# Minibinder variants against a Pseudovibrio LprI-like protein

The target is the lysozyme inhibitor LprI-like N-terminal domain-containing protein from Pseudovibrio axinellae.

Target sequence: MKSFQKLFFCFSLILIHSAISATAQTPTKQEIEVIAKCVENRGGGYPAMACYGEVTEECIGEAYQNSKMVYCAVQEYMIWDQRLNAAYQKIMKVAKPQVKTSLKSAQKSWIKFRDETCSANAMVFEGGTLASLIMADCLSEQTAVRSLQLEQFITEADLFD

Starting binder sequence: MEKYRKRLMKIVGGNPEARKLLEKYPKPDLKDPDVAKEVLSILRKSKDANSAAIFAMIRFAKKAYYEKAAR

Predicted structure:
């Protein structure tokens, strides 16, 4: 019982660590709806990547301060992260055990890939003010792709509907 | 796309070479190596280009790419 709880706690810490990076920040209802309506209008899947940047742009508006631009990119990242987690949980509720096992492994690999890819992109600008902007934007973009992939996976599992 | 272009033009408006580039390439595709080299060369040559201008160009190029890919 204790060792099983420690294993769940370790997995929760990984997910909490991603959410902790955005402490005190939460996307607004309006921002969430911007992405939701955009994805719906684009029909989901990869074509819905046209929705990338919609929240970031509206949030930034006319601003040019680094901290505001990072904040705005993180707002959009959190929306795509919420969509990804929602799609993942939907799959986990209904999928066969072999699918659950494979997808859980794939998701762990994807989190590592995302973090390492975005760190590498940010390092291109290391020593400048761009690094944090590139990191936040890369996380948003990568998470948008992954969330739309998982949402499409749900649709394809129901594709005979 | 015009909304993103207008914001980019405002941010780089103090850089005449960047303005000329955006007027020459109203929908720059940064996946095109020749366009990407020209845009980055102009921004890197300008000591007045700030992180906002470079970040706006990156977001614009990505947005343009995904809008084109969605068609």
């Amino acid at each position: 019982m204790k060792s099983f709880q420690k294993l769940f706690f370790c997995f929760s810490l990984i997910l909490i660590h991603s959410a902790i990076s955005a402490t005190a920040q939460t996307p607004t209802k309006q921002e969430i709806e911007v992405i939701a309506k955009c994805v719906e209008n684009r029909g989901g899947g990869y074509p819905a990547m046209a929705c990338y940047g919609e929240v970031t742009e509206e949030c930034i508006g006319e601003a040019y301060q680094n901290s505001k631009m990072v904040y705005c990119a993180v707002q959009e990242y959190m929306i795509w992260d919420q969509r990804l987690n929602a799609a993942y949980q939907k799959i986990m509720k209904v999928a066969k055990p072999q699918v659950k096992t494979s997808l859980k492994s794939a998701q762990k690999s994807w989190i590592k890939f995302r973090d390492e890819t975005c760190s590498a992109n940010a390092m291109v600008f290391e020593g400048g003010t761009l690094a944090s902007l590139i990191m936040a934007d890369c996380l948003s973009e990568q998470t948008a792709v992954r969330s739309l992939q998982l949402e499409q996976f749900i649709t394809e599992a129901d594709l005979f509907d | 796309m015009e909304k993103y272009r207008k914001r980019l033009m405002k941010i780089v408006g103090g850089n005449p070479e960047a303005r000329k580039l955006l007027e020459k390439y109203p929908k720059p595709d940064l996946k095109d190596p020749d366009v990407a080299k020209e845009v980055l060369s102009i921004l890197r040559k300008s000591k007045d280009a700030n992180s906002a201008a470079i970040f706006a160009m990156i977001r614009f190029a990505k947005k343009a790419y995904y809008e084109k890919a969605a068609r």

All structures and binding outcomes here are computed, not measured.

## S51->F

Binder S51, in helix 4, hydrogen-bonds to target T129 and rests against T129 and L130. If it becomes phenylalanine, does binding suffer?

Result: Yes, predicted binding suffers. The ring touches both residues but cannot make the hydrogen bond, which may explain the loss. The starting design remains the reference, the best so far.

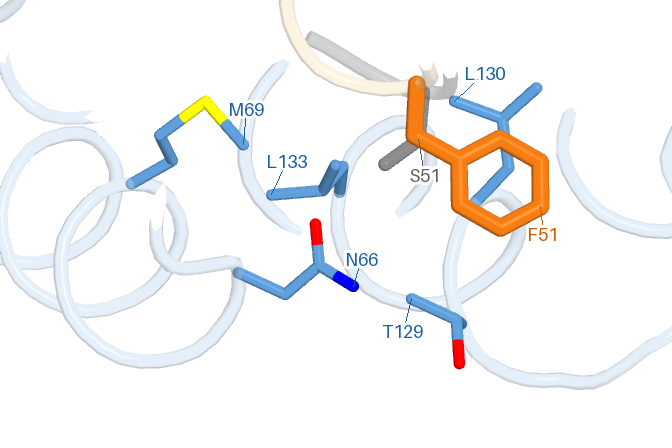
S51->F near target T129 and L130, with the old side chain gray, the new one orange and target residues blue. These views use one predicted model apiece and draw its polar contacts as dashes; only those that persist from model to model count as bonds in the text.

## I11->L

Binder I11, in helix 1, has no steady target contact. Does binding survive leucine here?

Result: Yes, it is predicted to stay about the same. Leucine, similarly hydrophobic, makes no steady contact either. The reference stands.

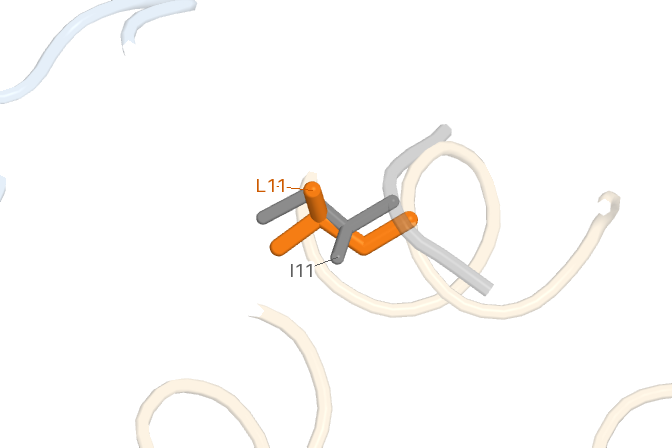
I11->L, with no target residue close enough to draw.

## Y4->R, I11->L, N50->T, S51->D

Binder Y4, in helix 1, hydrogen-bonds to target E54 and lies against E57, while binder S51 meets target T129 and L130. Binder I11 and the loop residue N50 lack steady contacts. Do these substitutions help or hurt?

Result: They help predicted binding, and all four enter the new reference. R4 forms a salt bridge with target E54, and D51 adds a hydrogen bond to target N66 while keeping the one to T129. Both plausibly suit their polar partners, but neither is tested alone.

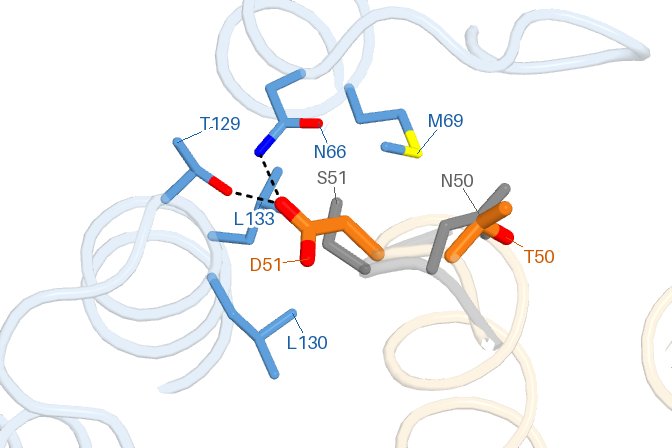
S51->D and N50->T near target N66, T129 and L130.

## A69->V

Binder A69, in helix 4, grazes target Y46. With valine, is binding tightened or loosened?

Result: Loosened, by the look of the prediction. Valine also just brushes Y46, so the contacts offer no explanation.

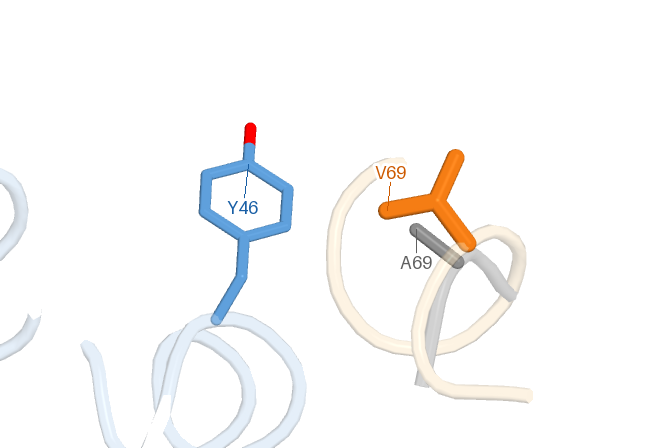
A69->V beside target Y46.

## R4->E, R7->Y, R44->Y, D51->S

In helix 1, binder R4 and R7 form salt bridges with target E54 and E62, respectively. Binder R44, in helix 3, touches target F125, and binder D51 bonds to target N66 and T129. Is this set positive, negative or null for affinity?

Result: Negative, the prediction says. E4 has no steady contact, Y7 loses the salt bridge, and S51 makes neither hydrogen bond, though Y44 still touches target F125. Removing positive charge beside target glutamates probably contributes.

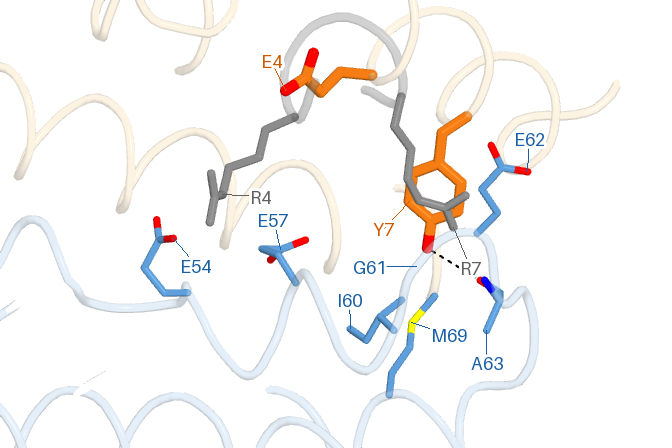
R7->Y and R4->E near target E54, E57, E62 and A63.

## E17->K, A61->I, A64->V

Binder E17, in helix 2, and A61 and A64, in helix 4, have no steady target contacts. If all three change, does binding suffer?

Result: No, predicted binding improves, and this variant becomes the reference. The new residues make no steady target contacts either. Better packing within the binder or a more positive charge might help, but both are guesses.

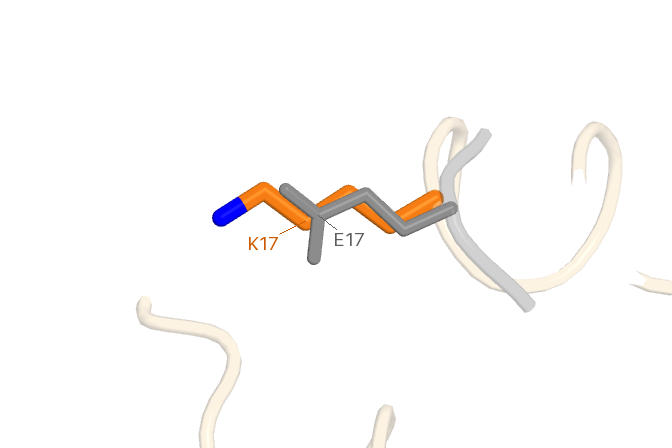
E17->K, with no target residue near enough to show.

## R4->Y, D51->P, K62->R

Binder R4 pairs with target E54, and binder D51 bonds to target N66 and T129. Binder K62, in helix 4, lies against target Y52 and forms salt bridges with D137 and E141. Does binding survive these substitutions intact?

Result: No, predicted binding weakens sharply. R62 keeps the lysine's contacts, but Y4 cannot form a salt bridge and P51 loses both hydrogen bonds. Binder R7 also loses its bridge to target E62. These losses are the likelier causes.

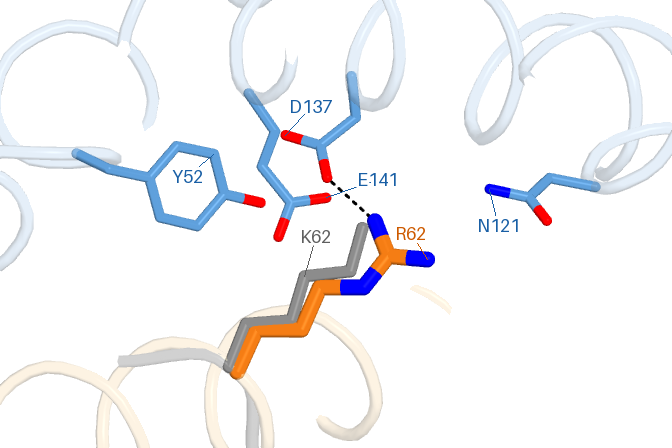
K62->R near target Y52, D137 and E141.

## Y66->M

Binder Y66, in helix 4, nestles against target M49, Y52 and E141, hydrogen-bonding to E141. Does methionine help or hurt?

Result: It hurts predicted binding. Methionine touches the same residues and adds target V145, but loses the hydrogen bond. The site seems to prefer tyrosine's combination of ring and hydroxyl.

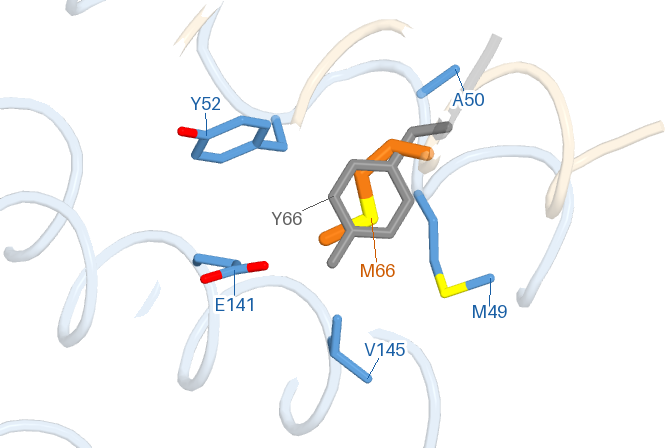
Y66->M among target M49, Y52, E141 and V145.

## D51->N, Y66->R, E67->D

Binder D51 bonds to target N66 and T129, and binder Y66 to target E141. Binder E67, in helix 4, pairs with target R42. Is binding tightened or loosened?

Result: Greatly loosened, in the prediction. N51 keeps both hydrogen bonds, but R66 leaves target E141 and bonds to the backbone of M49 and Y52. The shorter D67 has no steady contact, and binder A70 leaves target P47. Disruption at this end of the helix may be responsible.

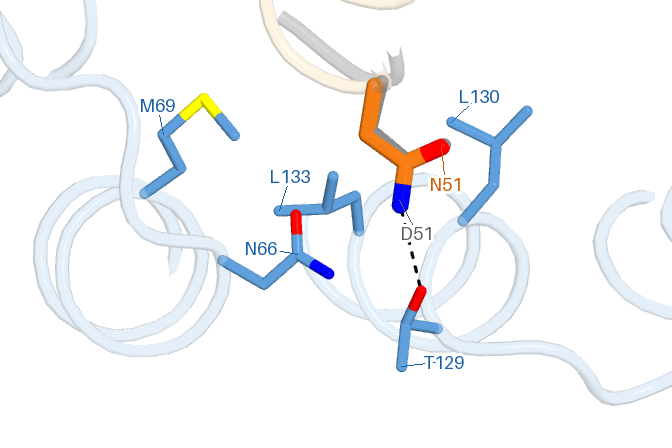
D51->N near target N66, T129 and L130.

## R4->Y, A52->M, R59->K, K63->F

Binder R4 and K63 both pair with target E54, and K63 also bonds to the backbone of target A50 and Y52. Like K63, binder A52 and R59 sit in helix 4: A52 touches target Y64 and M69, and R59 pairs with target E57. How does this set rate for affinity?

Result: Strongly negative, as computed. Both bridges to target E54 vanish, K59 switches to target D137, and M52 adds contact with target A63. Binder R7 loses its bridge to target E62, and binder F55 leaves target M69. The damage may be cumulative.

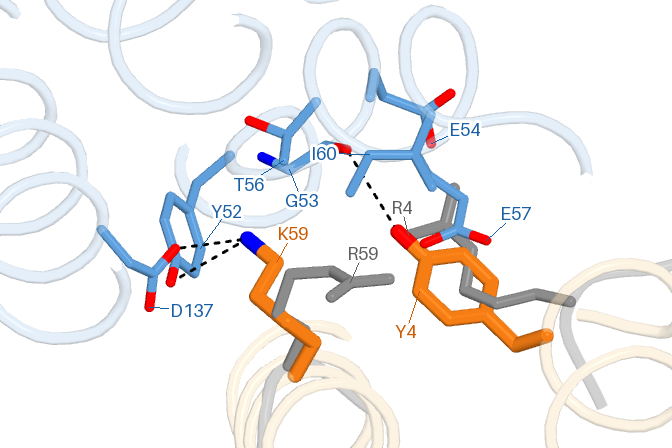
R59->K and R4->Y near target Y52, E54, E57 and D137.

## I42->T

Binder I42, in helix 3, has no steady target contact. If it becomes threonine, does binding suffer?

Result: No, predicted binding improves, and T42 joins the reference. The smaller, more polar residue has no steady target contact either, leaving the gain unexplained.

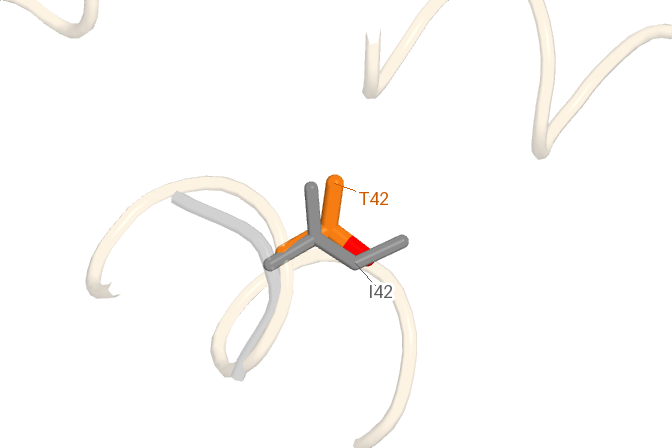
I42->T, with no target residue within drawing range.

## R4->Y, D51->P, V64->A

Binder R4 pairs with target E54, binder D51 bonds to target N66 and T129, and binder V64 has no steady target contact. Does binding survive intact?

Result: No, it is predicted to weaken greatly. Y4 hydrogen-bonds to target E54, but P51 makes no hydrogen bonds, and binder R7 again leaves target E62. Both variants combining Y4 and P51 fare badly, which casts suspicion on the pair without separating their effects.

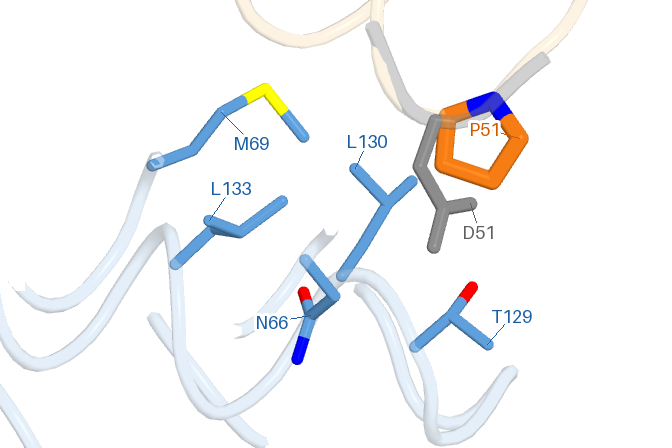
D51->P near target N66, T129 and L130.

## I54->V

Binder I54, in helix 4, rests on target L130. Does valine help or hurt?

Result: Neither, really, as predicted. Valine still reaches L130, so the extra carbon seems dispensable. The reference keeps isoleucine.

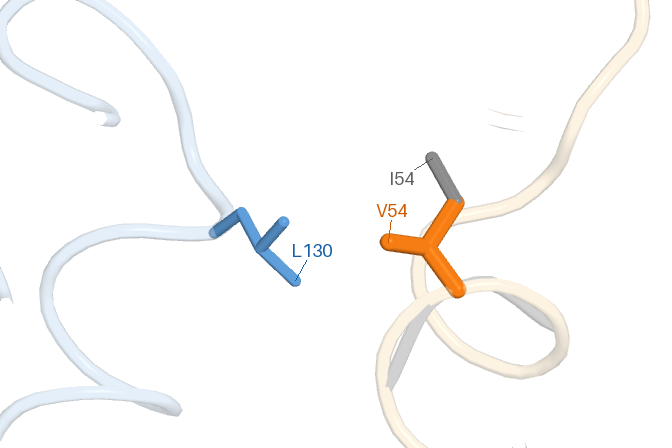
I54->V beside target L130.

## A52->F, R59->S, A69->R, A70->F

Along helix 4, binder A52 touches target Y64 and M69, and binder R59 pairs with target E57. Binder A69 and A70 meet target Y46 and P47, respectively. Is binding tightened or loosened?

Result: Loosened, by the look of the model. F52 adds target I60 and F70 adds target Y46, but S59 and R69 have no steady contacts, and binder R7 leaves target E62. The extra hydrophobic contact apparently fails to offset the losses.

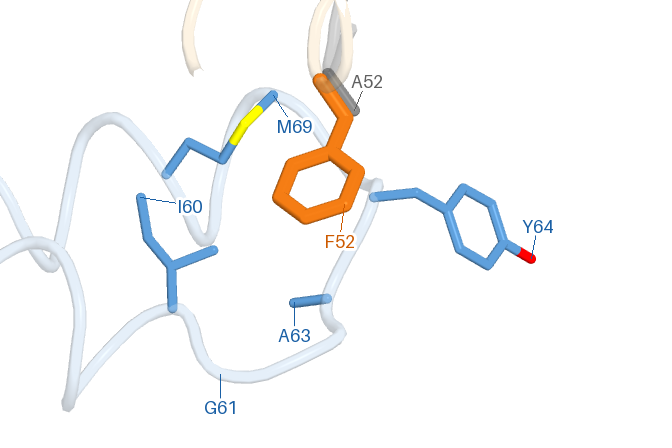
A52->F near target I60, Y64 and M69.

## K3->R

Binder K3, in helix 1, only skims target E58. Is arginine positive, negative or null for affinity?

Result: Most likely null, by prediction. Arginine keeps the charge and finds no steady partner, suggesting a peripheral position. The reference is unchanged.

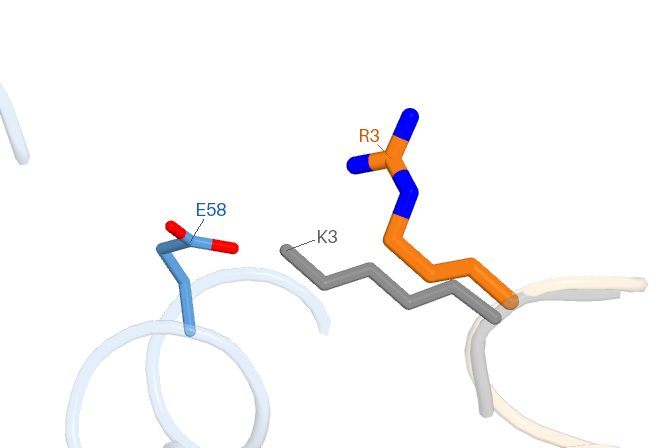
K3->R near target E58.

## K63->A

Binder K63 pairs with target E54 and bonds to the backbone of target A50 and Y52. If it becomes alanine, does binding suffer?

Result: No, predicted binding holds about steady. Alanine merely grazes target Y52, binder R4 loses its bridge to target E54, and binder R7 loses two backbone hydrogen bonds. The contacts do not explain this tolerance, but it warns against assuming every bond is essential. The reference keeps lysine.

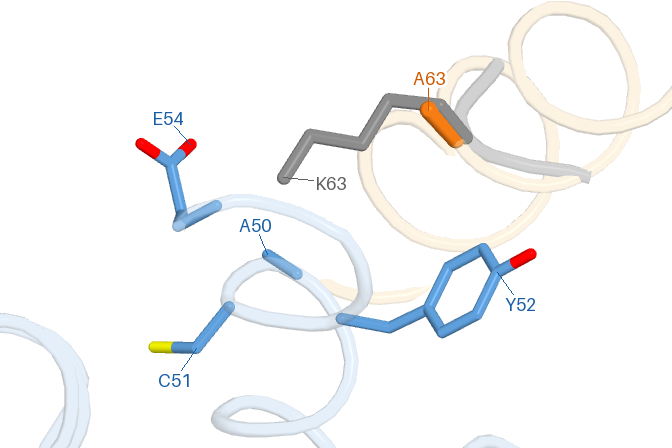
K63->A near target A50, Y52 and E54.

## What the predictions favor

The best design carries Y4->R, I11->L, E17->K, I42->T, N50->T, S51->D, A61->I and A64->V, and is predicted to bind far better than the start.

Final binder sequence: MEKRRKRLMKLVGGNPKARKLLEKYPKPDLKDPDVAKEVLSTLRKSKDATDAAIFAMIRFIKKVYYEKAAR

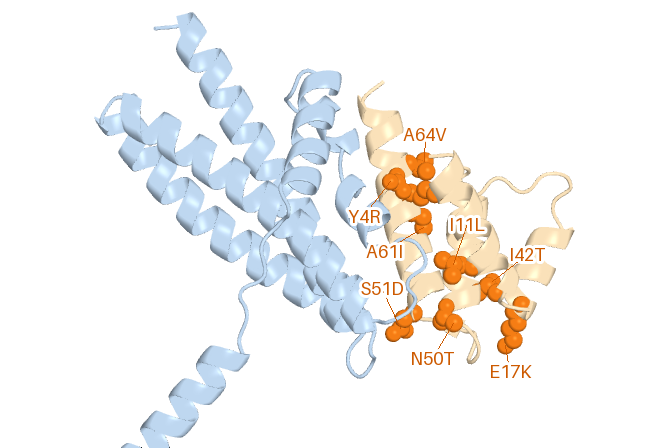
The final complex, with the target pale blue, the binder pale orange and the changed side chains as orange spheres.

Binder helix 4 carries most of the modelled interface. The predictions favor a hydrogen-bonding side chain at 51, aspartate in the best design, facing target N66 and T129, and tyrosine at 66 against target M49, Y52 and E141. Between them, binder A52, I54, F55 and I58 cover a hydrophobic patch including target M69, L130, L133 and I134. Valine also serves at 54, while F55 and I58 are never varied.

Positive side chains at binder positions 4, 7, 59 and 62 complement target E54, E62, E57 and the D137/E141 pair, respectively. The evidence here comes from grouped substitutions, though every variant reported to lose the R7 bridge fares worse. The lysine at binder position 63 appears dispensable.

The predictions argue against phenylalanine at binder position 51, methionine at 66, valine at 69, and tyrosine at 4 combined with proline at 51. They also reward some substitutions with no steady target contact, such as I42->T, so positions outside the interface deserve attention too.